A minibinder against a carbamoyltransferase domain-containing protein

The starting design was a 63-residue helical minibinder that lay against its target, a carbamoyltransferase domain-containing protein, mainly through its fourth helix and the loop between its second and third helices.

Target sequence: MMANADGVIGVSDHGGWAVLVTASGDGALLDRRRVELVDDDLPKIPHHSEGQRLPIDEAVALVEQVRVSAERHAKLGLDAVAMAVGERINIRGVALRHCPALPPSIAERIKDYRSQNVADWVMYRKTLAGAAEARGWAVHWYDAKKVLVAAGEVLGIEDLDAHFVNLRKSIGPPWGQDHRIAMCAAVVAARAR

Starting design: MIEDATEEQLERVYERLKEKMGDKIDKIPSLTLENLKKLESDEIYDVFTFYFTNDELDAIMAE

Structure prediction before any mutation:
């Protein structure tokens, strides 16, 4: 039975892990959690770090190994949220931080001085997007600089900082800046129909 | 937000990154203050939020 409430999963990612906040368009908190996006025994940021110390063929192989792990973790993370909110909540999508353009190949991303600083984050965001698409969920991309103001506007809240301070008192920890960003992203996306 | 950091705030966060990483920072060629100053604001965000939470960054910048 389809629930009366829709939700969106907002994501505040950190290269190998993320905070996921599921919220309704009215700003109701439906779920919050931290998820790991890569196996513990793999490097979290291979373009940025470990790949820089390897021959290029080995670095590409390492990045691919991490990407495969990230695909599995992204699926597990989104599945866990869907299970936790249950049948009464219709998850409509995910909201992910936007991605810069990158060279098309992993080797170029490793070699390009600028790309190596961001490619891992793009990889994790893309695996989450792919997992959402596999579930039939919409993928929304947000600008972290703008999303808090936008959420305040759609919620009709002038002092969003005070709102989140009060919310934290009501729901208890953990509730920090990552949760605030992720919730704002979810709310804006939920309203973006 | 680290994306809006002043040059002084960015330098302070970078010094805290060096303290946190110790010698490990030398193994990552792009982690120099000179290079980080050349990045776009959203690239600075991605790099620093790997090493620090947003709350930690805000606290360091407020010092």
């Amino acid at each position: 039975m389809m629930a009366n409430a829709d939700g969106v999963i907002g994501v505040s990612d950190h290269g190998g892990w993320a905070v996921l906040v599921t919220a309704s368009g009215d700003g109701a908190l439906l779920d919050r959690r931290r998820v790991e996006l890569v196996d513990d025994d793999l490097p979290k940021i291979p373009h940025h770090s470990e790949g820089q110390r390897l021959p290029i063929d080995e670095a590409v192989a390492l990045v691919e190994q991490v990407r495969v792990s990230a695909e599995r973790h992204a699926k597990l993370g989104l599945d866990a949220v869907a299970m936790a909110v249950g049948e009464r909540i219709n998850i409509r999508g995910v909201a992910l931080r936007h991605c810069p353009a990158l060279p098309p190949s992993i080797a170029e991303r490793i070699k390009d001085y600028r790309s190596q600083n961001v490619a891992d984050w793009v990889m994790y965001r893309k695996t989450l997007a792919g997992a959402a698409e596999a579930r039939g969920w919409a993928v929304h991309w947000y600008d972290a600089k703008k999303v808090l103001v936008a959420a305040g506007e759609v919620l009709g809240i002038e002092d969003l900082d005070a709102h989140f301070v009060n919310l934290r008192k009501s729901i208890g920890p953990p509730w920090g800046q990552d949760h605030r960003i992720a919730m704002c992203a979810a709310v804006v996306a939920a309203r973006a129909r | 937000m680290i994306e809006d950091a002043t040059e002084e705030q960015l330098e302070r966060v970078y010094e805290r990154l060096k303290e946190k990483m110790g010698d490990k920072i030398d193994k990552i060629p792009s982690l120099t203050l000179e290079n980080l100053k050349k990045l776009e604001s959203d690239e600075i965000y991605d790099v620093f939020t790997f090493y620090f939470t947003n709350d930690e960054l805000d606290a360091i910048m407020a010092e």

On the binder's fourth helix, E43 formed a salt bridge with target R114, D46 paired with target R97 and R125, and F50 sat among target G15, K44, I45 and W121. Loop residues I28 to S30 ran across target H48, S49, Q52, Y113 and N117. All structures and outcomes here come from computed predictions, with no affinity measured. Each mutant was made from, and compared with, the best design so far, called the template.

The first mutant, S30A+N35T, scored above the starting design and became the template. In the loop, A30 stayed against target Y113, added Q116, and hydrogen-bonded to N117 through its backbone. On the third helix, T35 met Y113 as the asparagine had. Less polar side chains may suit that aromatic ring, but neither substitution could be credited alone.

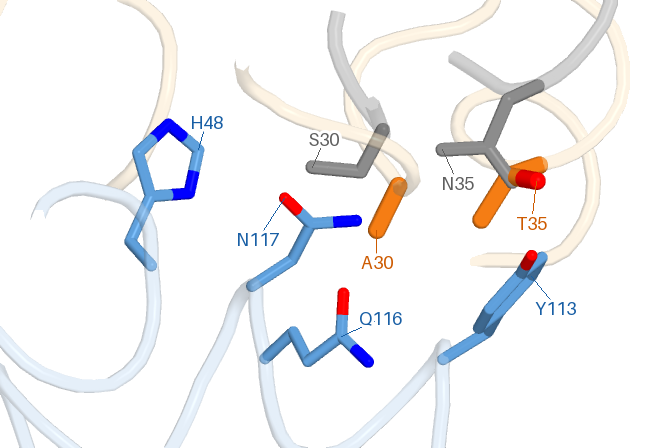
S30A+N35T near target Y113, Q116 and N117, with old side chains gray, new ones orange and target residues blue. These views use one predicted model apiece and draw its polar contacts as dashes; only those that persist from model to model count as bonds in the text.

With F50V, the modelled interaction got weaker. Valine still reached target I45 and W121 from the fourth helix but gave up G15 and K44, suggesting that it was too short to fill the space the ring had occupied.

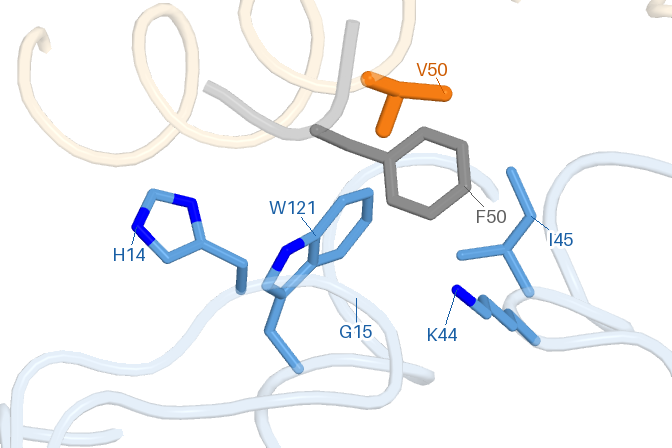
F50V among target G15, K44, I45 and W121.

F50R was strongly disfavored by the calculation. The binder could no longer be placed reliably, so there were no new contacts to inspect. A charged, flexible side chain was probably a poor substitute for a ring beside target I45 and W121.

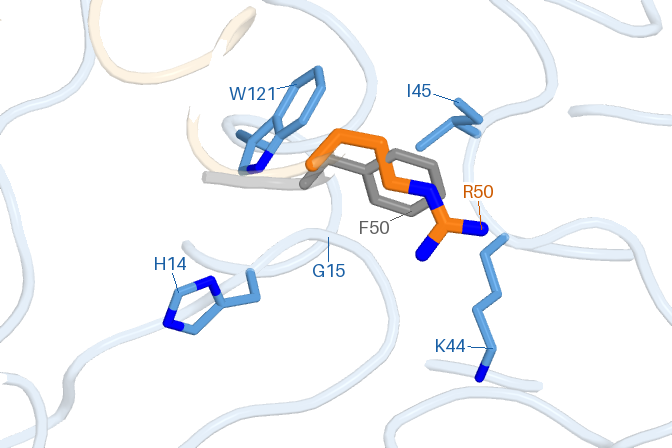
F50R with target G15, K44, I45 and W121.

E3D+L36Y scored below the template. Near the binder's N terminus, the shorter D3 lost the salt bridge to target R97 and only grazed K145. On the third helix, L36 had brushed target N117, whereas Y36 made no consistent contact. Either substitution could have been responsible.

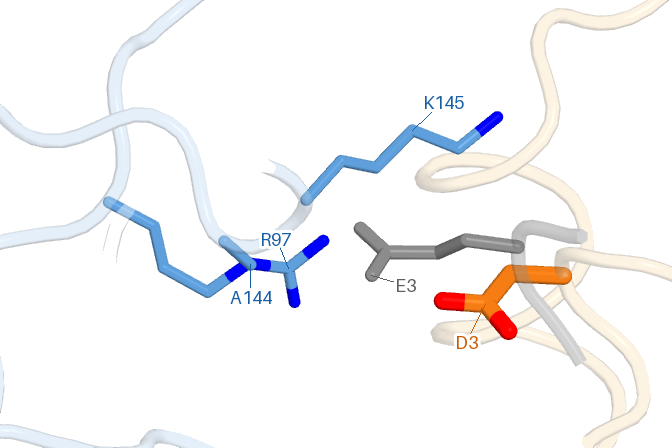
E3D beside target R97, A144 and K145.

L36T alone was expected to hurt badly, and it left the binder's placement uncertain. The leucine's marginal contact with target N117 did not explain so large an effect. It may have supported the binder's own fold, which a small, β-branched residue would do poorly in a helix.

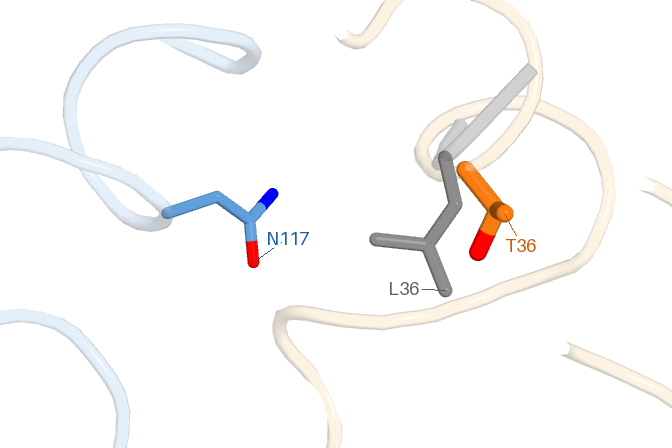
L36T near target N117.

T35D made the modelled interaction much weaker. Aspartate kept the contact with target Y113 and added a backbone hydrogen bond to it, but binder A30 lost its bond to target N117. A carboxylate may have been costly to strip of water against the tyrosine ring.

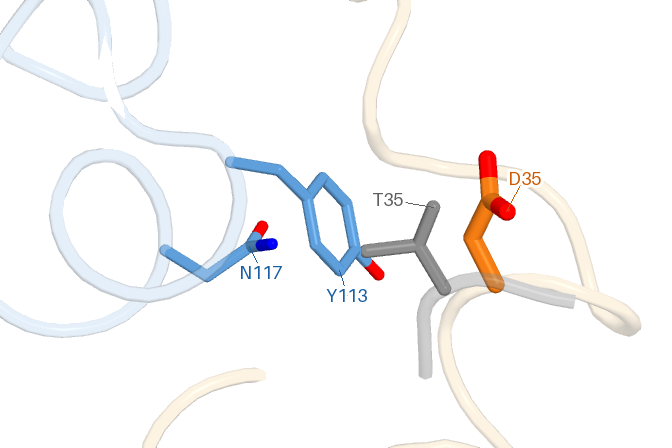
T35D beside target Y113 and N117.

The loop mutant L31A scored far below the template. Leucine had rested against target H48, and with alanine no dependable binding arrangement emerged. The larger hydrophobic side chain plausibly anchored the loop or held its shape.

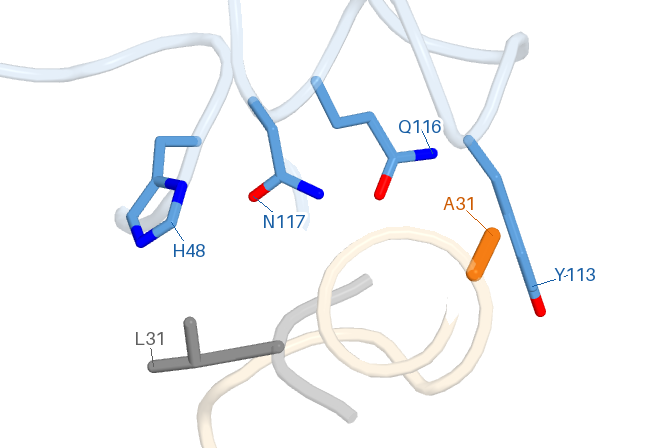
L31A overlaid on the template's pose, near target H48, Y113, Q116 and N117.

The calculation strongly disfavored M1G+N54Y. Glycine gave up the methionine's faint contacts with target Q177 and I181. On the fifth helix, where N54 had met only Q177, tyrosine also reached target H14, D178 and I181 and hydrogen-bonded to R97. Meanwhile, binder E3 and D4 lost their salt bridges to target R97 and K145, and binder L31 left target H48. The new contacts may have displaced more useful ones, though the two substitutions were not separated.

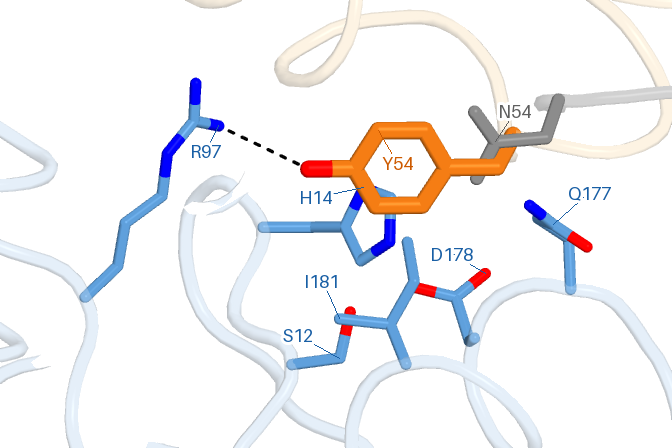
N54Y among target H14, R97, Q177, D178 and I181.

T35I strengthened the modelled interaction and joined A30 in the template. Isoleucine lay against target Y113 as threonine had, while binder A30 lost its contact with that ring and binder E3 lost its salt bridge to target R97. With no new partner to explain the gain, a better nonpolar fit to Y113 seemed likely, consistent with the aspartate result.

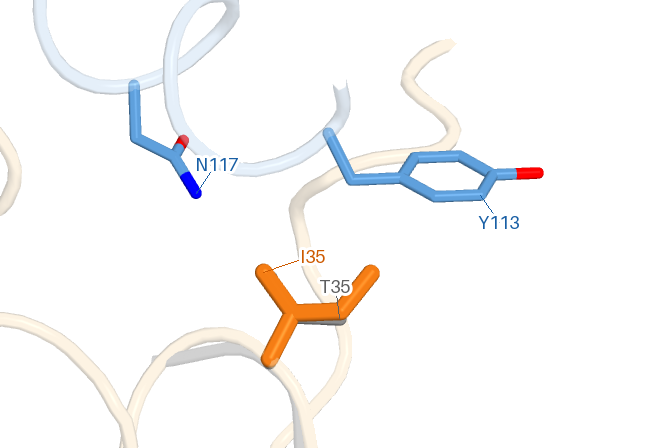
T35I beside target Y113 and N117.

P29S scored far below this new template. Proline had fitted against target Q52 and Y113, whereas serine only skimmed Q52, and neighboring binder residues K27 and I28 lost contact with target R53 and S49. The proline ring probably supplied both a nonpolar surface and the rigidity to position the loop.

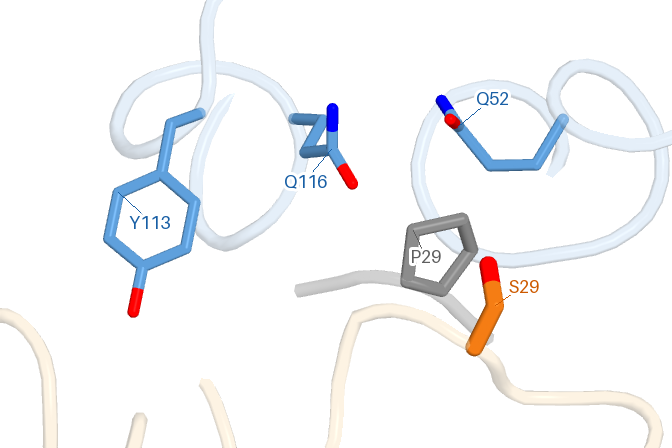
P29S near target Q52, Y113 and Q116.

F50Q was expected to hurt considerably. Glutamine retained target G15 and I45 and hydrogen-bonded to the backbone of N117, but it lost K44 and W121, and binder A30 lost its own bond to N117. A new polar contact apparently could not replace aromatic packing.

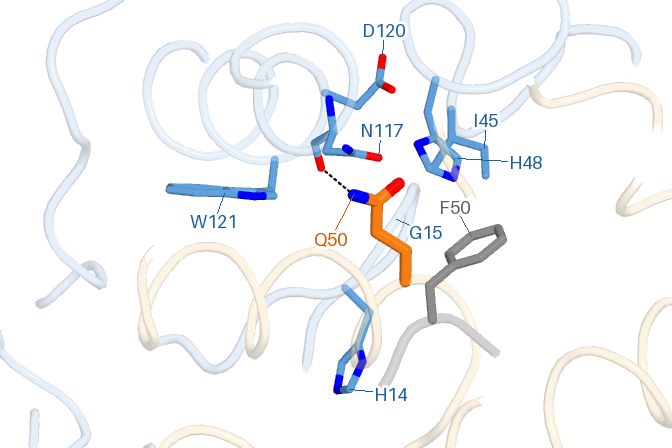
F50Q among target G15, I45, N117 and W121.

E3F was favored by the calculation and was carried forward. The glutamate, by now without its salt bridge, had simply leaned on target K145, and phenylalanine covered both K145 and A144. A ring could plausibly make better use of the alanine's methyl group and the lysine's aliphatic stem. Elsewhere, binder M1, L39 and T49 gained packing with target Q177, R114 and H14, respectively.

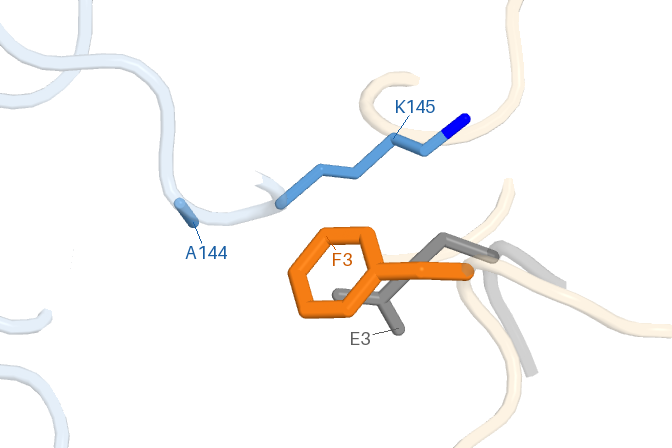
E3F beside target A144 and K145.

With F50E, the modelled interaction became far weaker. The phenylalanine had contacted target G15, K44 and I45, but the mutant had no trustworthy position on the target. Since arginine had fared similarly, the site seemed to tolerate neither charge, despite the nearby lysine.

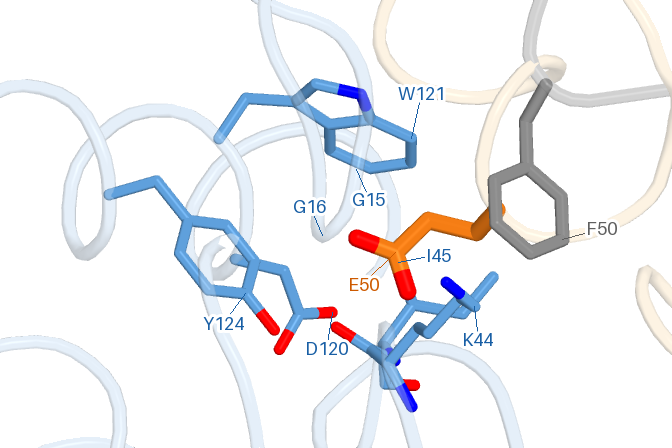
F50E overlaid on the template's pose, near target G15, K44, I45, D120 and W121.

F3A+L31Q scored far below the template. It replaced the side chains that had met target A144 and K145 at one site and H48 at another, and the binder could not be placed with confidence. The earlier single substitutions made both positions plausible causes, but their shares were unknown.

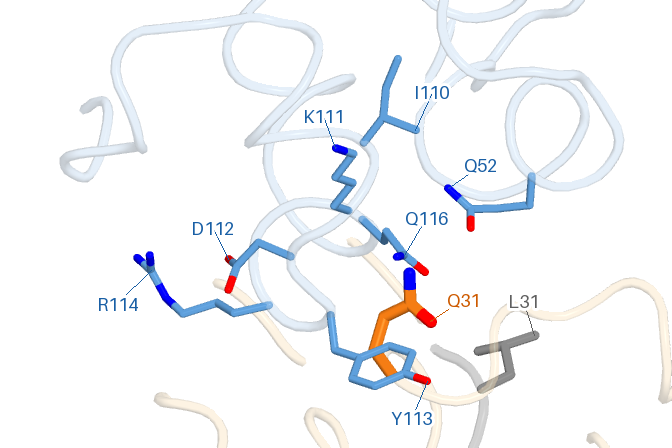
L31Q overlaid on the template's pose, near target Q52, Y113 and Q116.

M1Q scored about level with the template, which kept its methionine. The contact with target Q177 faded to a light touch, suggesting that this terminal side chain contributed little.

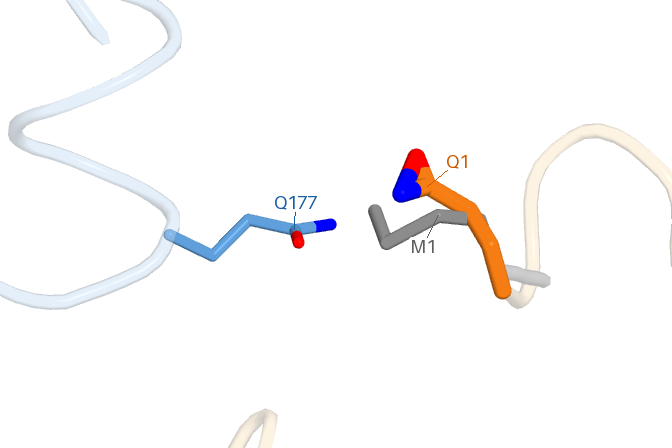
M1Q near target Q177.

D46F+F50L, both on the fourth helix, was heavily disfavored. F46 lay against target R97, W121 and A144, removing an awkward approach of like charges at target D13 but also the salt bridges to R97 and R125. L50 kept target I45 and exchanged G15 and K44 for H48 and W121. Losing the charge pairs, the ring at position 50, or both could have accounted for the result.

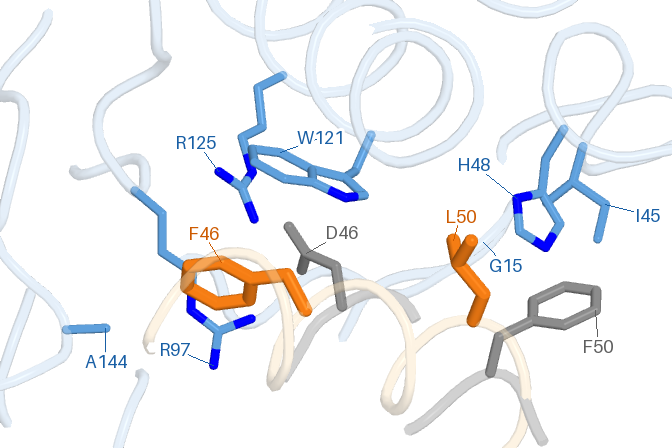
D46F+F50L among target I45, H48, R97, W121, R125 and A144.

The best design overall carried E3F+S30A+N35I, with position 35 reached by way of threonine. It scored far above the starting design, and its interface was predicted with confidence.

Final design: MIFDATEEQLERVYERLKEKMGDKIDKIPALTLEILKKLESDEIYDVFTFYFTNDELDAIMAE

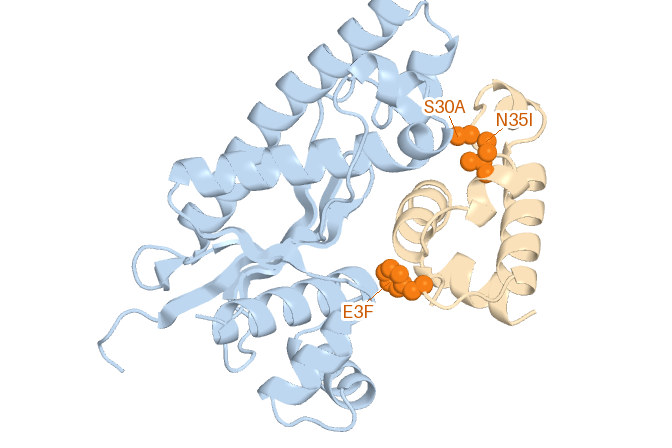
The final complex, with the target pale blue, the binder pale orange and side chains that differ from the start as orange spheres.

Taken together, the predictions favored nonpolar side chains at several separate places on the binder: phenylalanine at 50 against target G15, K44 and I45, phenylalanine at 3 over target A144 and K145, and isoleucine at 35 against target Y113. In the binder's loop they favored proline at 29 beside target Q52 and Y113, and leucine at 31 on target H48. Alanine at 30 fitted this arrangement but was never tested alone. Leucine at 36 was also preferred, perhaps for the fold. The best design retained acidic E43 and D46 opposite target R114, R97 and R125, although their individual contributions were not isolated.

The calculations argued against a smaller, polar or charged residue at binder position 50, an acid at 35, and small replacements for P29, L31 or L36. Added hydrogen bonds or broader contact did not rescue mutants that also gave up existing interactions.